Side-chain changes in a minibinder against phosphoserine phosphatase

The target was phosphoserine phosphatase from Bacillota: MNVYDFDKTIFDGDSTAKFYIHCLKKYPSIIALAPSLICAFLSYKVFKKKTKTQFKEIMYRFVTKIPDIDKEIEIFWDENISGIKNFYSETRQEDDLIISASPEFLIFPICERIGIKNMMASKVDKLTGKYSGENCHGEEKVIRFRNEYGDKEIEKFYSDSYIDTPLALIAKESYMVFGEEIKPWVFKNK

The starting design was a 90-residue minibinder: GEHYNFEFPPPFPDEDDDPNEPALKVDVRKIKDKNGKDWYKANYTDNMDSGGFELYLDMYRPDNPLAFLLIGMVAAQLLILRLMKKERKQ

This is the structural model for those sequences.
């Protein structure tokens, strides 16, 4: 089975950021979240009083300002499906797995549209913005993969970021994606 | 006419940053509607990576101090999103 990250790997951009901006454009009540978001970010980044996940929960509260989140996600992907990269049409196989740190509520609908049957993402409640598990990131991707697929071999792994090195290390072949270019993953020995 | 340009370089720079990384740009123009009422129209441009964007907002009130507060609040949110994107590359 081949395994892909989603954002900046098979999708040309950051889907969560794009969706936030899409909603910010439509719903002025999201503008008003700026003070709480700024405070949460400083608490995470400067004062180290919040974890990254705690900050992201506060950021995801923007979903509470969207009258019909399902309809909005549908509109978002209608406008952004063209961002699925050309190279994926050449490398895709029927049993591919998408594994992403982005919210499942955003990744699942696009996977369904483009015919990807297997996906794992961060479990974020689309009505509250709360996590119901760990952020699907870094070593957590390995844990999630092993819990679902056991010792199943990853033939080829594709990602745009060295944060995914834990998953790249257990694949038979690993590739770094930069735009439409695919290059062998470079592992550091020390 | 009346128009303002702001550029926000990536906040919290680190040694691995691309020195040519584009700033977040905000172009603010004062416009009138068909009834002669003033509006501030803000265009936010972020050309970072292959996921860059342009965002036009023309919902700002004619009250000058409150309008720029709202424009700044949007810019702050966009800068925070930009920082979260960078953290994926560590």
């Amino acid at each position: 089975m081949n395994v892909y990250d989603f954002d900046k790997t098979i999708f040309d951009g950051d889907s969560t950021a794009k969706f936030y901006i899409h909603c910010l454009k439509k719903y002025p009540s999201i503008i008003a979240l700026a003070p709480s978001l700024i405070c949460a970010f400083l608490s995470y980044k400067v004062f180290k009083k919040k974890t990254k996940t705690q900050f992201k929960e506060i950021m995801y509260r923007f979903v509470t300002k969207i009258p019909d989140i399902d309809k909005e996600i549908e509109i978002f992907w209608d406008e952004n499906i063209s961002g699925i990269k050309n190279f994926y049409s050449e490398t895709r196989q029927e049993d591919d797995l998408i594994i992403s740190a982005s919210p499942e509520f955003l990744i699942f609908p696009i996977c369904e549209r483009i015919g990807i049957k297997n996906m794992m993402a961060s479990k974020v409640d689309k009505l509250t913005g709360k996590y119901s598990g760990e952020n699907c990131h870094g070593e957590e991707k390995v844990i999630r993969f092993r819990n679902e697929y056991g010792d199943k071999e990853i033939e080829k792994f594709y990602s745009d970021s060295y944060i995914d090195t834990p998953l790249a290390l257990i694949a038979k072949e690993s590739y770094m994606v930069f735009g439409e270019e695919i290059k062998p993953w470079v592992f550091k020995n020390k | 006419g009346e128009h303002y340009n702001f550029e926000f370089p990536p906040p919290f720079p680190d040694e691995d940053d691309d020195p040519n990384e584009p700033a977040l740009k905000v172009d603010v123009r004062k416009i009138k509607d068909k009834n002669g009422k003033d509006w501030y129209k803000a265009n936010y441009t972020d050309n970072m990576d292959s996921g860059g964007f342009e965002l036009y907002l023309d919902m700002y009130r004619p009250d000058n101090p409150l309008a720029f507060l709202l424009i700044g609040m949007v810019a702050a949110q966009l800068l925070i999103l930009r920082l979260m994107k960078k953290e994926r590359k560590q």

The target site combined a largely nonpolar helical surface (Y20, I21, L24, I31, A34, L37, I38, F41, F55) with polar loops (K8, D14, H137, S161). The binder laid a helix across it, flanked by a strand and loops. Every structure and outcome here was computed, and none was measured in a laboratory. All mutations were in the binder, and each mutant was compared with its parent, the best design up to that point.

1. V74N and L78F changed helix residues that rested on target I31 and I21, respectively. Together they produced weaker predicted binding. F78 reached target I21 and L24, but N74 only grazed L24 and I31, and binder F53 and L55 lost their packing. A polar amide probably suited this greasy patch poorly, although the ring may also have displaced its neighbors.

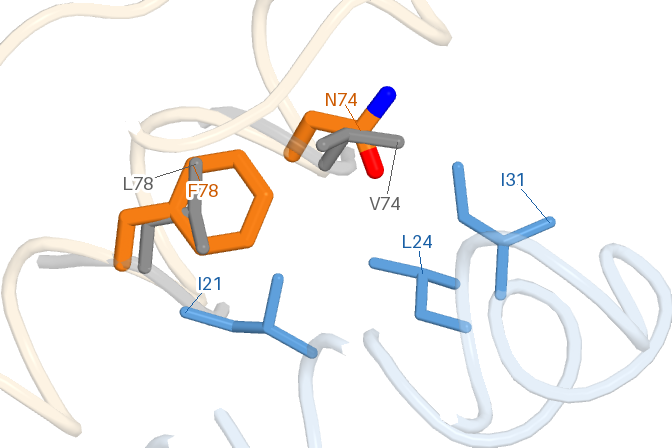
V74N and L78F are shown near target I21, L24 and I31, with old side chains gray, new ones orange and target residues blue. The close-ups each come from a single predicted structure, whose polar contacts are dashed; a bond that most other predictions lack is treated as absent in the text.

2. V74F replaced the same valine on target I31, and R88K replaced an arginine that made a backbone hydrogen bond to target S161. Computationally, this mutant bound less well than the parent. F74 lay against target L24 and K25, K88 scarcely reached the target, and binder F53 and L55 again lost their packing. Both mutants lacking V74 shared that loss, suggesting that a small nonpolar residue helped seat the binder.

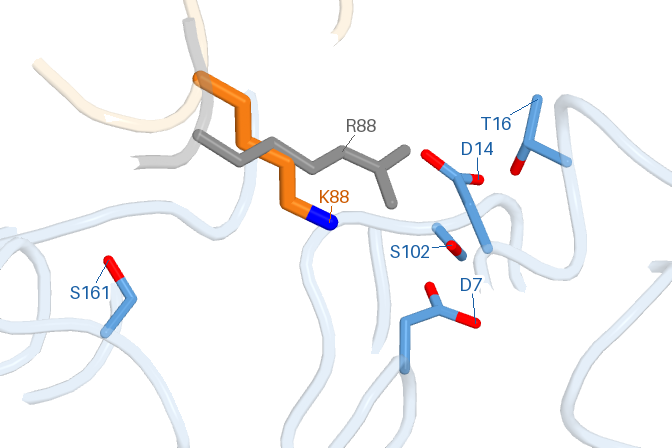
R88K is shown with target D14, T16 and S161.

3. F53Y, L78P and L81R altered three residues touching target I21, with L81 also touching Y20. In the predicted ranking, the set fell far below the parent. No reliable complex emerged. Proline probably disrupted the helix, and arginine may have forced a charge onto a nonpolar surface.

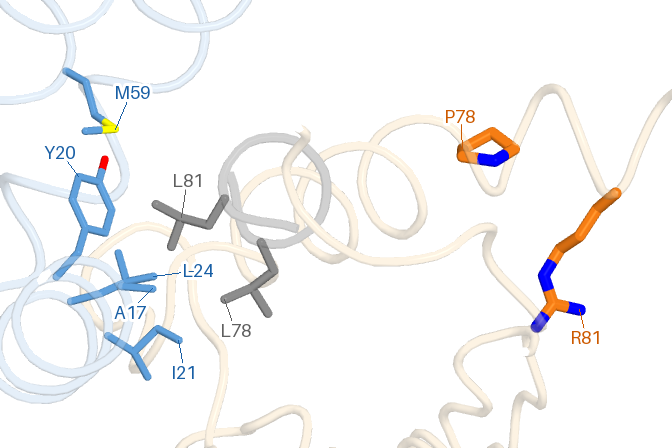
L78P and L81R are overlaid on the parent's pose near target Y20, I21 and L24.

4. M73F replaced a methionine lying across target I31, A32, A34 and P35, while Q90A shortened a terminal residue with little contact. According to the prediction, the mutant bound far worse than the parent. Its placement was uncertain, but a rigid ring may not have fitted where methionine could bend.

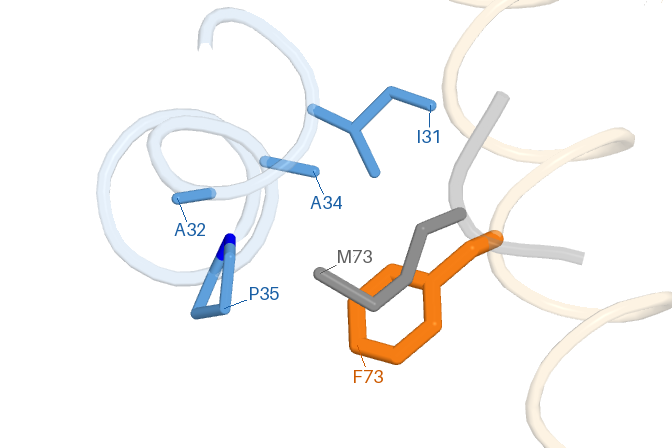
M73F is shown with target I31, A32, A34 and P35.

5. L57D changed a strand residue that brushed target K25, and M84G removed a side chain nestled among target F41, K52, F55 and K56. Checked in silico, the pair looked like a severe downgrade. The binder could not be placed with confidence. Glycine probably sacrificed both packing and helix stability, though the aspartate may have contributed.

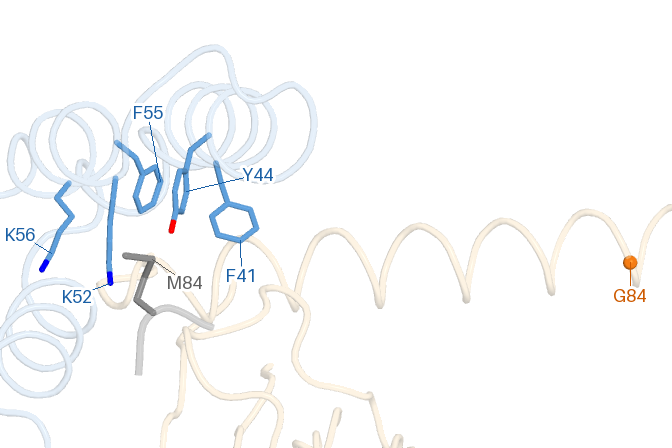
M84G is overlaid on the parent's pose among target F41, K52, F55 and K56.

6. M59Q, M73W and I80L came together. Binder M59 skimmed target P28 and I31, binder M73 covered the patch around target A34, and binder I80 met target L37, I38, F41 and F55. The mutant was expected to bind far less avidly than the parent. It gave no dependable structure. An aromatic ring at position 73 was again a plausible cause, but was not tested alone.

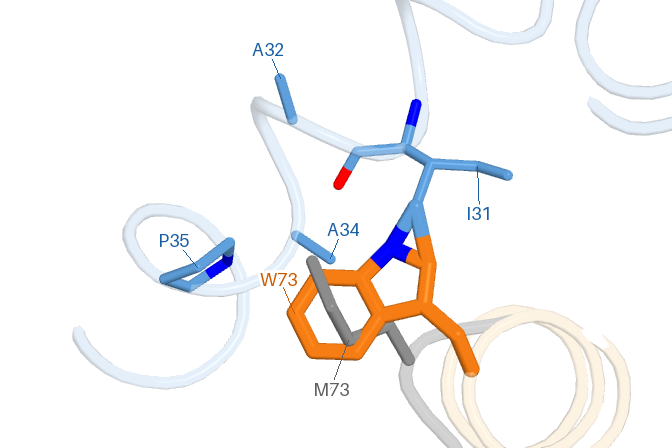
M73W is shown with target I31, A32, A34 and P35.

7. F53I replaced a ring on target I21, and K85I replaced a lysine against target D14 and A17. They produced essentially unaltered predicted binding, so the parent stayed. Both isoleucines kept those partners, suggesting that neither the ring nor the charge was essential.

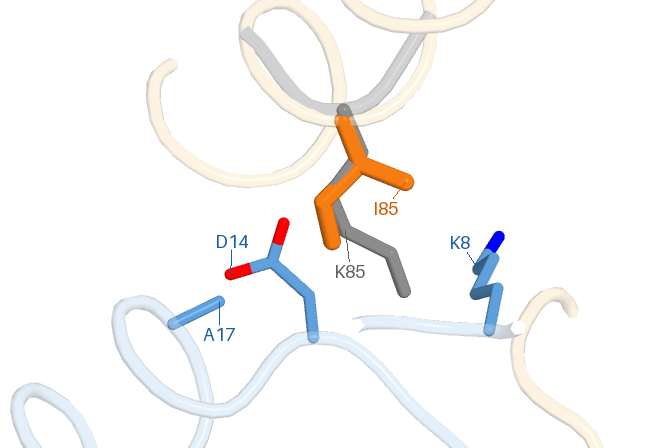
K85I is shown with target K8, D14 and A17.

8. L55T changed a strand residue on target K25, and M73V shortened the methionine over target I31, A32, A34 and P35. The computed binding compared very unfavorably with the parent's. No contacts could be assigned reliably. Valine branches close to the backbone and may have suited the helix poorly, while threonine offered less nonpolar surface than leucine.

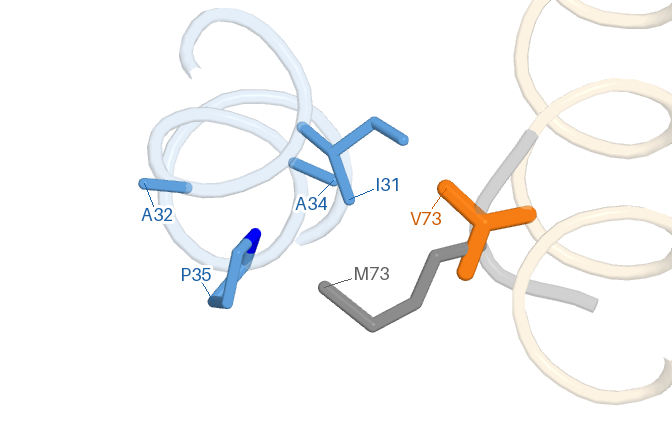
M73V is shown with target I31, A32, A34 and P35.

9. M73Q changed that methionine again, while Q77I removed a glutamine hydrogen-bonded to target Y20 and the I30 backbone. In the predicted ranking, the pair roughly matched the parent, which was retained. Q73 still touched target A34 and P35, and I77 kept the packing on Y20, A34 and L37. Nonpolar contact may have compensated for the missing hydrogen bonds.

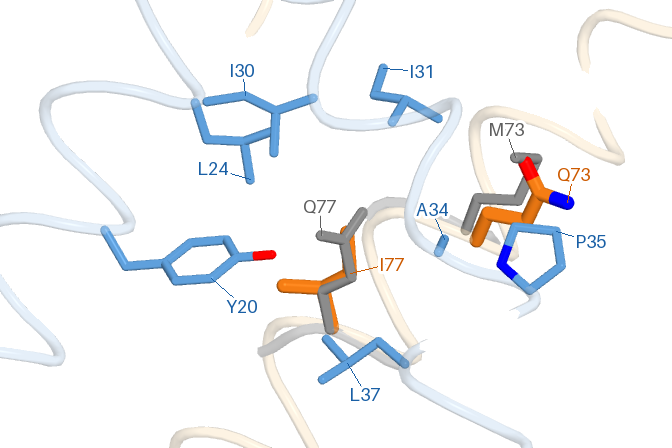
M73Q and Q77I are shown with target Y20, A34, P35 and L37.

10. M84S shortened the methionine among target F41, K52, F55 and K56. E87A removed a glutamate that hydrogen-bonded to target Y44 and formed salt bridges with K45 and K52. The prediction had this mutant binding far worse than the parent. No trustworthy arrangement resulted, plausibly because nonpolar and charged anchors disappeared from successive helical turns.

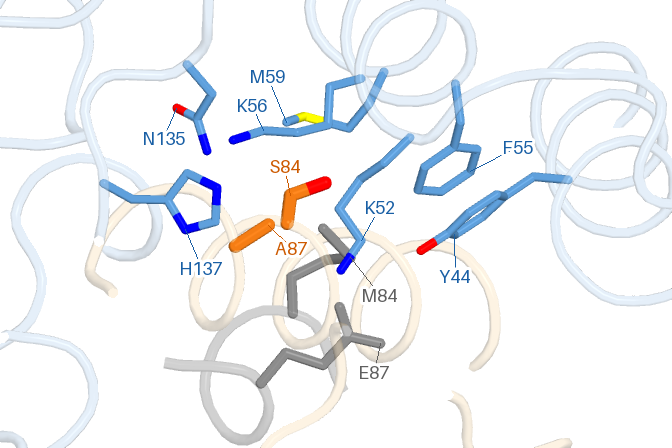
M84S and E87A are shown with target Y44, K52, F55 and K56.

11. F12Y altered a loop residue on target F41 and V46, and I80Y enlarged the residue among target L37, I38, F41 and F55. In silico, this looked like a major downgrade. The binding geometry was unresolved. Tyrosine was probably too bulky at position 80, although an effect from position 12 could not be excluded.

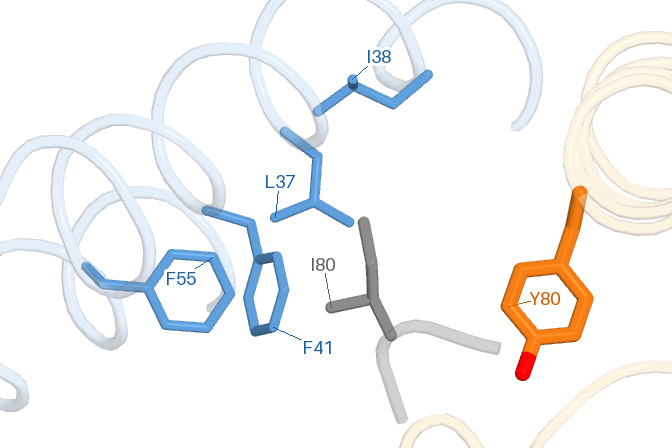
I80Y is overlaid on the parent's pose among target L37, I38, F41 and F55.

12. L78Y, L83V and R88Q changed residues that contacted target I21, F41 and S161, respectively. This binder was expected to bind much less avidly than the parent. No credible complex was available to explain why. Crowding by tyrosine or the shorter reach of valine may have contributed.

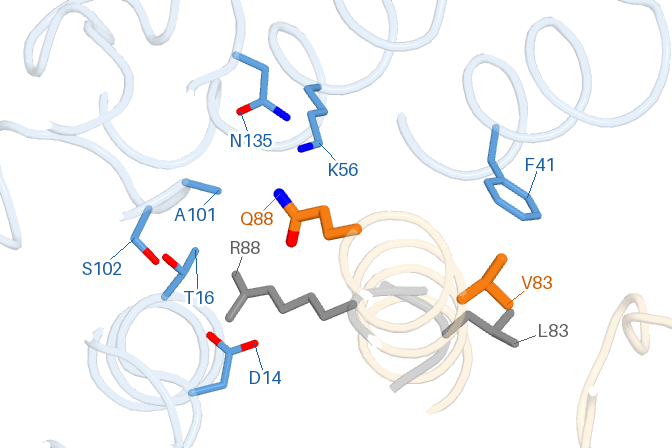
L83V and R88Q are shown with target D14, F41 and K56.

13. F53Y, L83H and R88E likewise changed residues contacting target I21, F41 and S161, respectively. They produced tighter predicted binding, and the mutant became the parent. Y53 added contact with target K25, while H83 kept target F41 and hydrogen-bonded to K45. E88 formed a salt bridge with target K56 and a backbone hydrogen bond to H137. These gains probably outweighed the repulsion between E88 and nearby target D14, but no mutation could be credited alone.

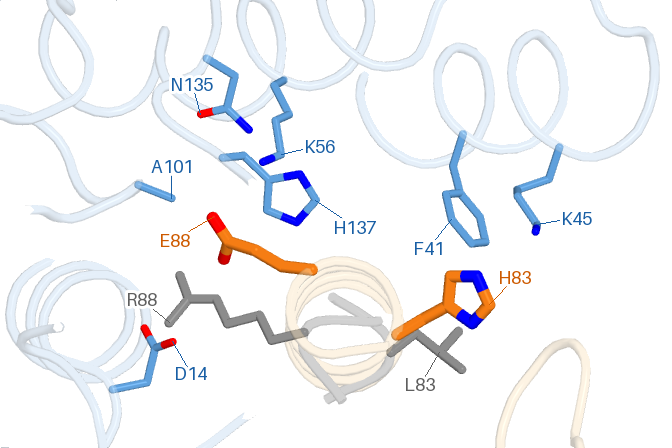
L83H and R88E are shown with target D14, F41, K45, K56 and H137.

14. R61F changed a strand residue without a steady partner. K85V removed a lysine that now touched target D14, T16 and A17 and formed a salt bridge with D14. Computationally, the mutant bound better than the parent and replaced it. F61 grazed target I31 and V85 touched D14. Binder L55 and L57 gained packing on target I21, and L57 on K25, while some other contacts lapsed. Closer seating of the strand may have outweighed the lost salt bridge.

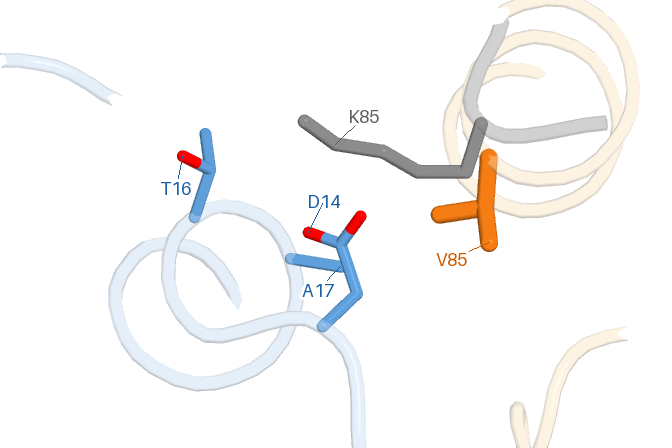
K85V is shown with target D14, T16 and A17.

15. D46L changed a strand residue with no steady target contact, and G51D changed a loop glycine that just reached target K8. In the predicted ranking, the pair outperformed the parent and was carried forward. Neither new side chain held the target, so direct contacts did not explain the gain. Binder D49 and Y53 engaged target K8, and binder P11 met target F41, while the helix shed a few contacts. The loops may have shifted.

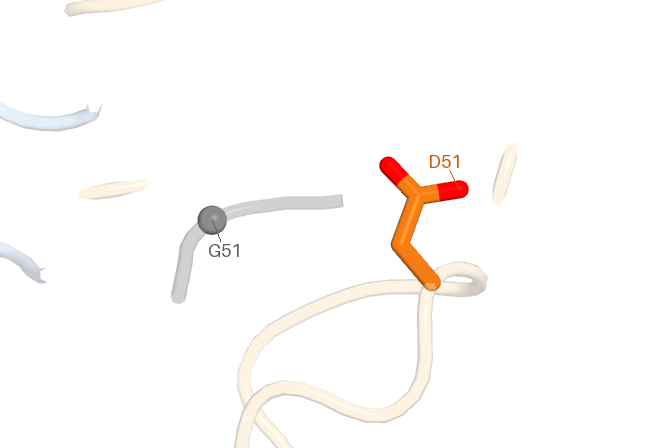
G51D is shown with the earlier binder overlaid on the mutant's pose.

16. Y53D replaced a tyrosine that lay on target K8 and G13 and hydrogen-bonded to the D14 backbone. M73L changed the residue on target I31, A34 and P35, and Q77M removed the hydrogen bonds to target Y20 and I30. The mutant was expected to bind about as avidly as the parent, which was kept. D53 made only glancing contact, L73 retained target I31 and A34, and M77 covered target I30, I31, A34 and L37. Nonpolar packing may again have offset lost polar contacts.

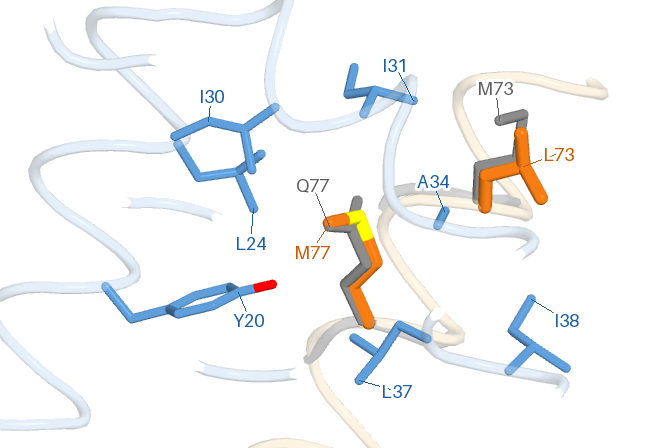
M73L and Q77M are shown with target Y20, I30, I31, A34 and L37.

The best design came from mutant 15 and carried D46L, G51D, F53Y, R61F, L83H, K85V and R88E. Its interface was confidently modelled, and its predicted binding far exceeded that of the start. Its sequence was: GEHYNFEFPPPFPDEDDDPNEPALKVDVRKIKDKNGKDWYKANYTLNMDSDGYELYLDMYFPDNPLAFLLIGMVAAQLLILRHMVKEEKQ

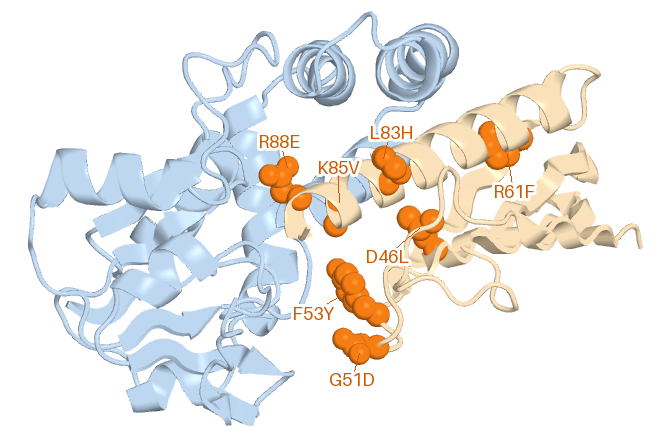
The final complex is shown with the target pale blue, the binder pale orange and side chains differing from the start as orange spheres.

The predictions favored a binder helix with medium-sized nonpolar residues: V74, L78 and L81 toward target I31, I21 and Y20, and I80 and M84 around target F55. Binder F12 on target F41, and binder L55 and L57 on target I21, extended this core. Position 73 accepted methionine, glutamine or leucine, and position 77 glutamine, isoleucine or methionine, in the pairings tried.

Toward the end of the helix, the predictions favored polar partners: binder H83 and E87 at target K45, binder E88 at target K56, and binder K89 at target D5 and D160. Position 85 needed no charge. They disfavored mutants with aromatics at binder positions 73, 74, 78 or 80, valine at 73, a small residue at 84, or asparagine, proline and arginine at 74, 78 and 81, respectively. Because mutations always came in groups, each of these preferences remained an inference.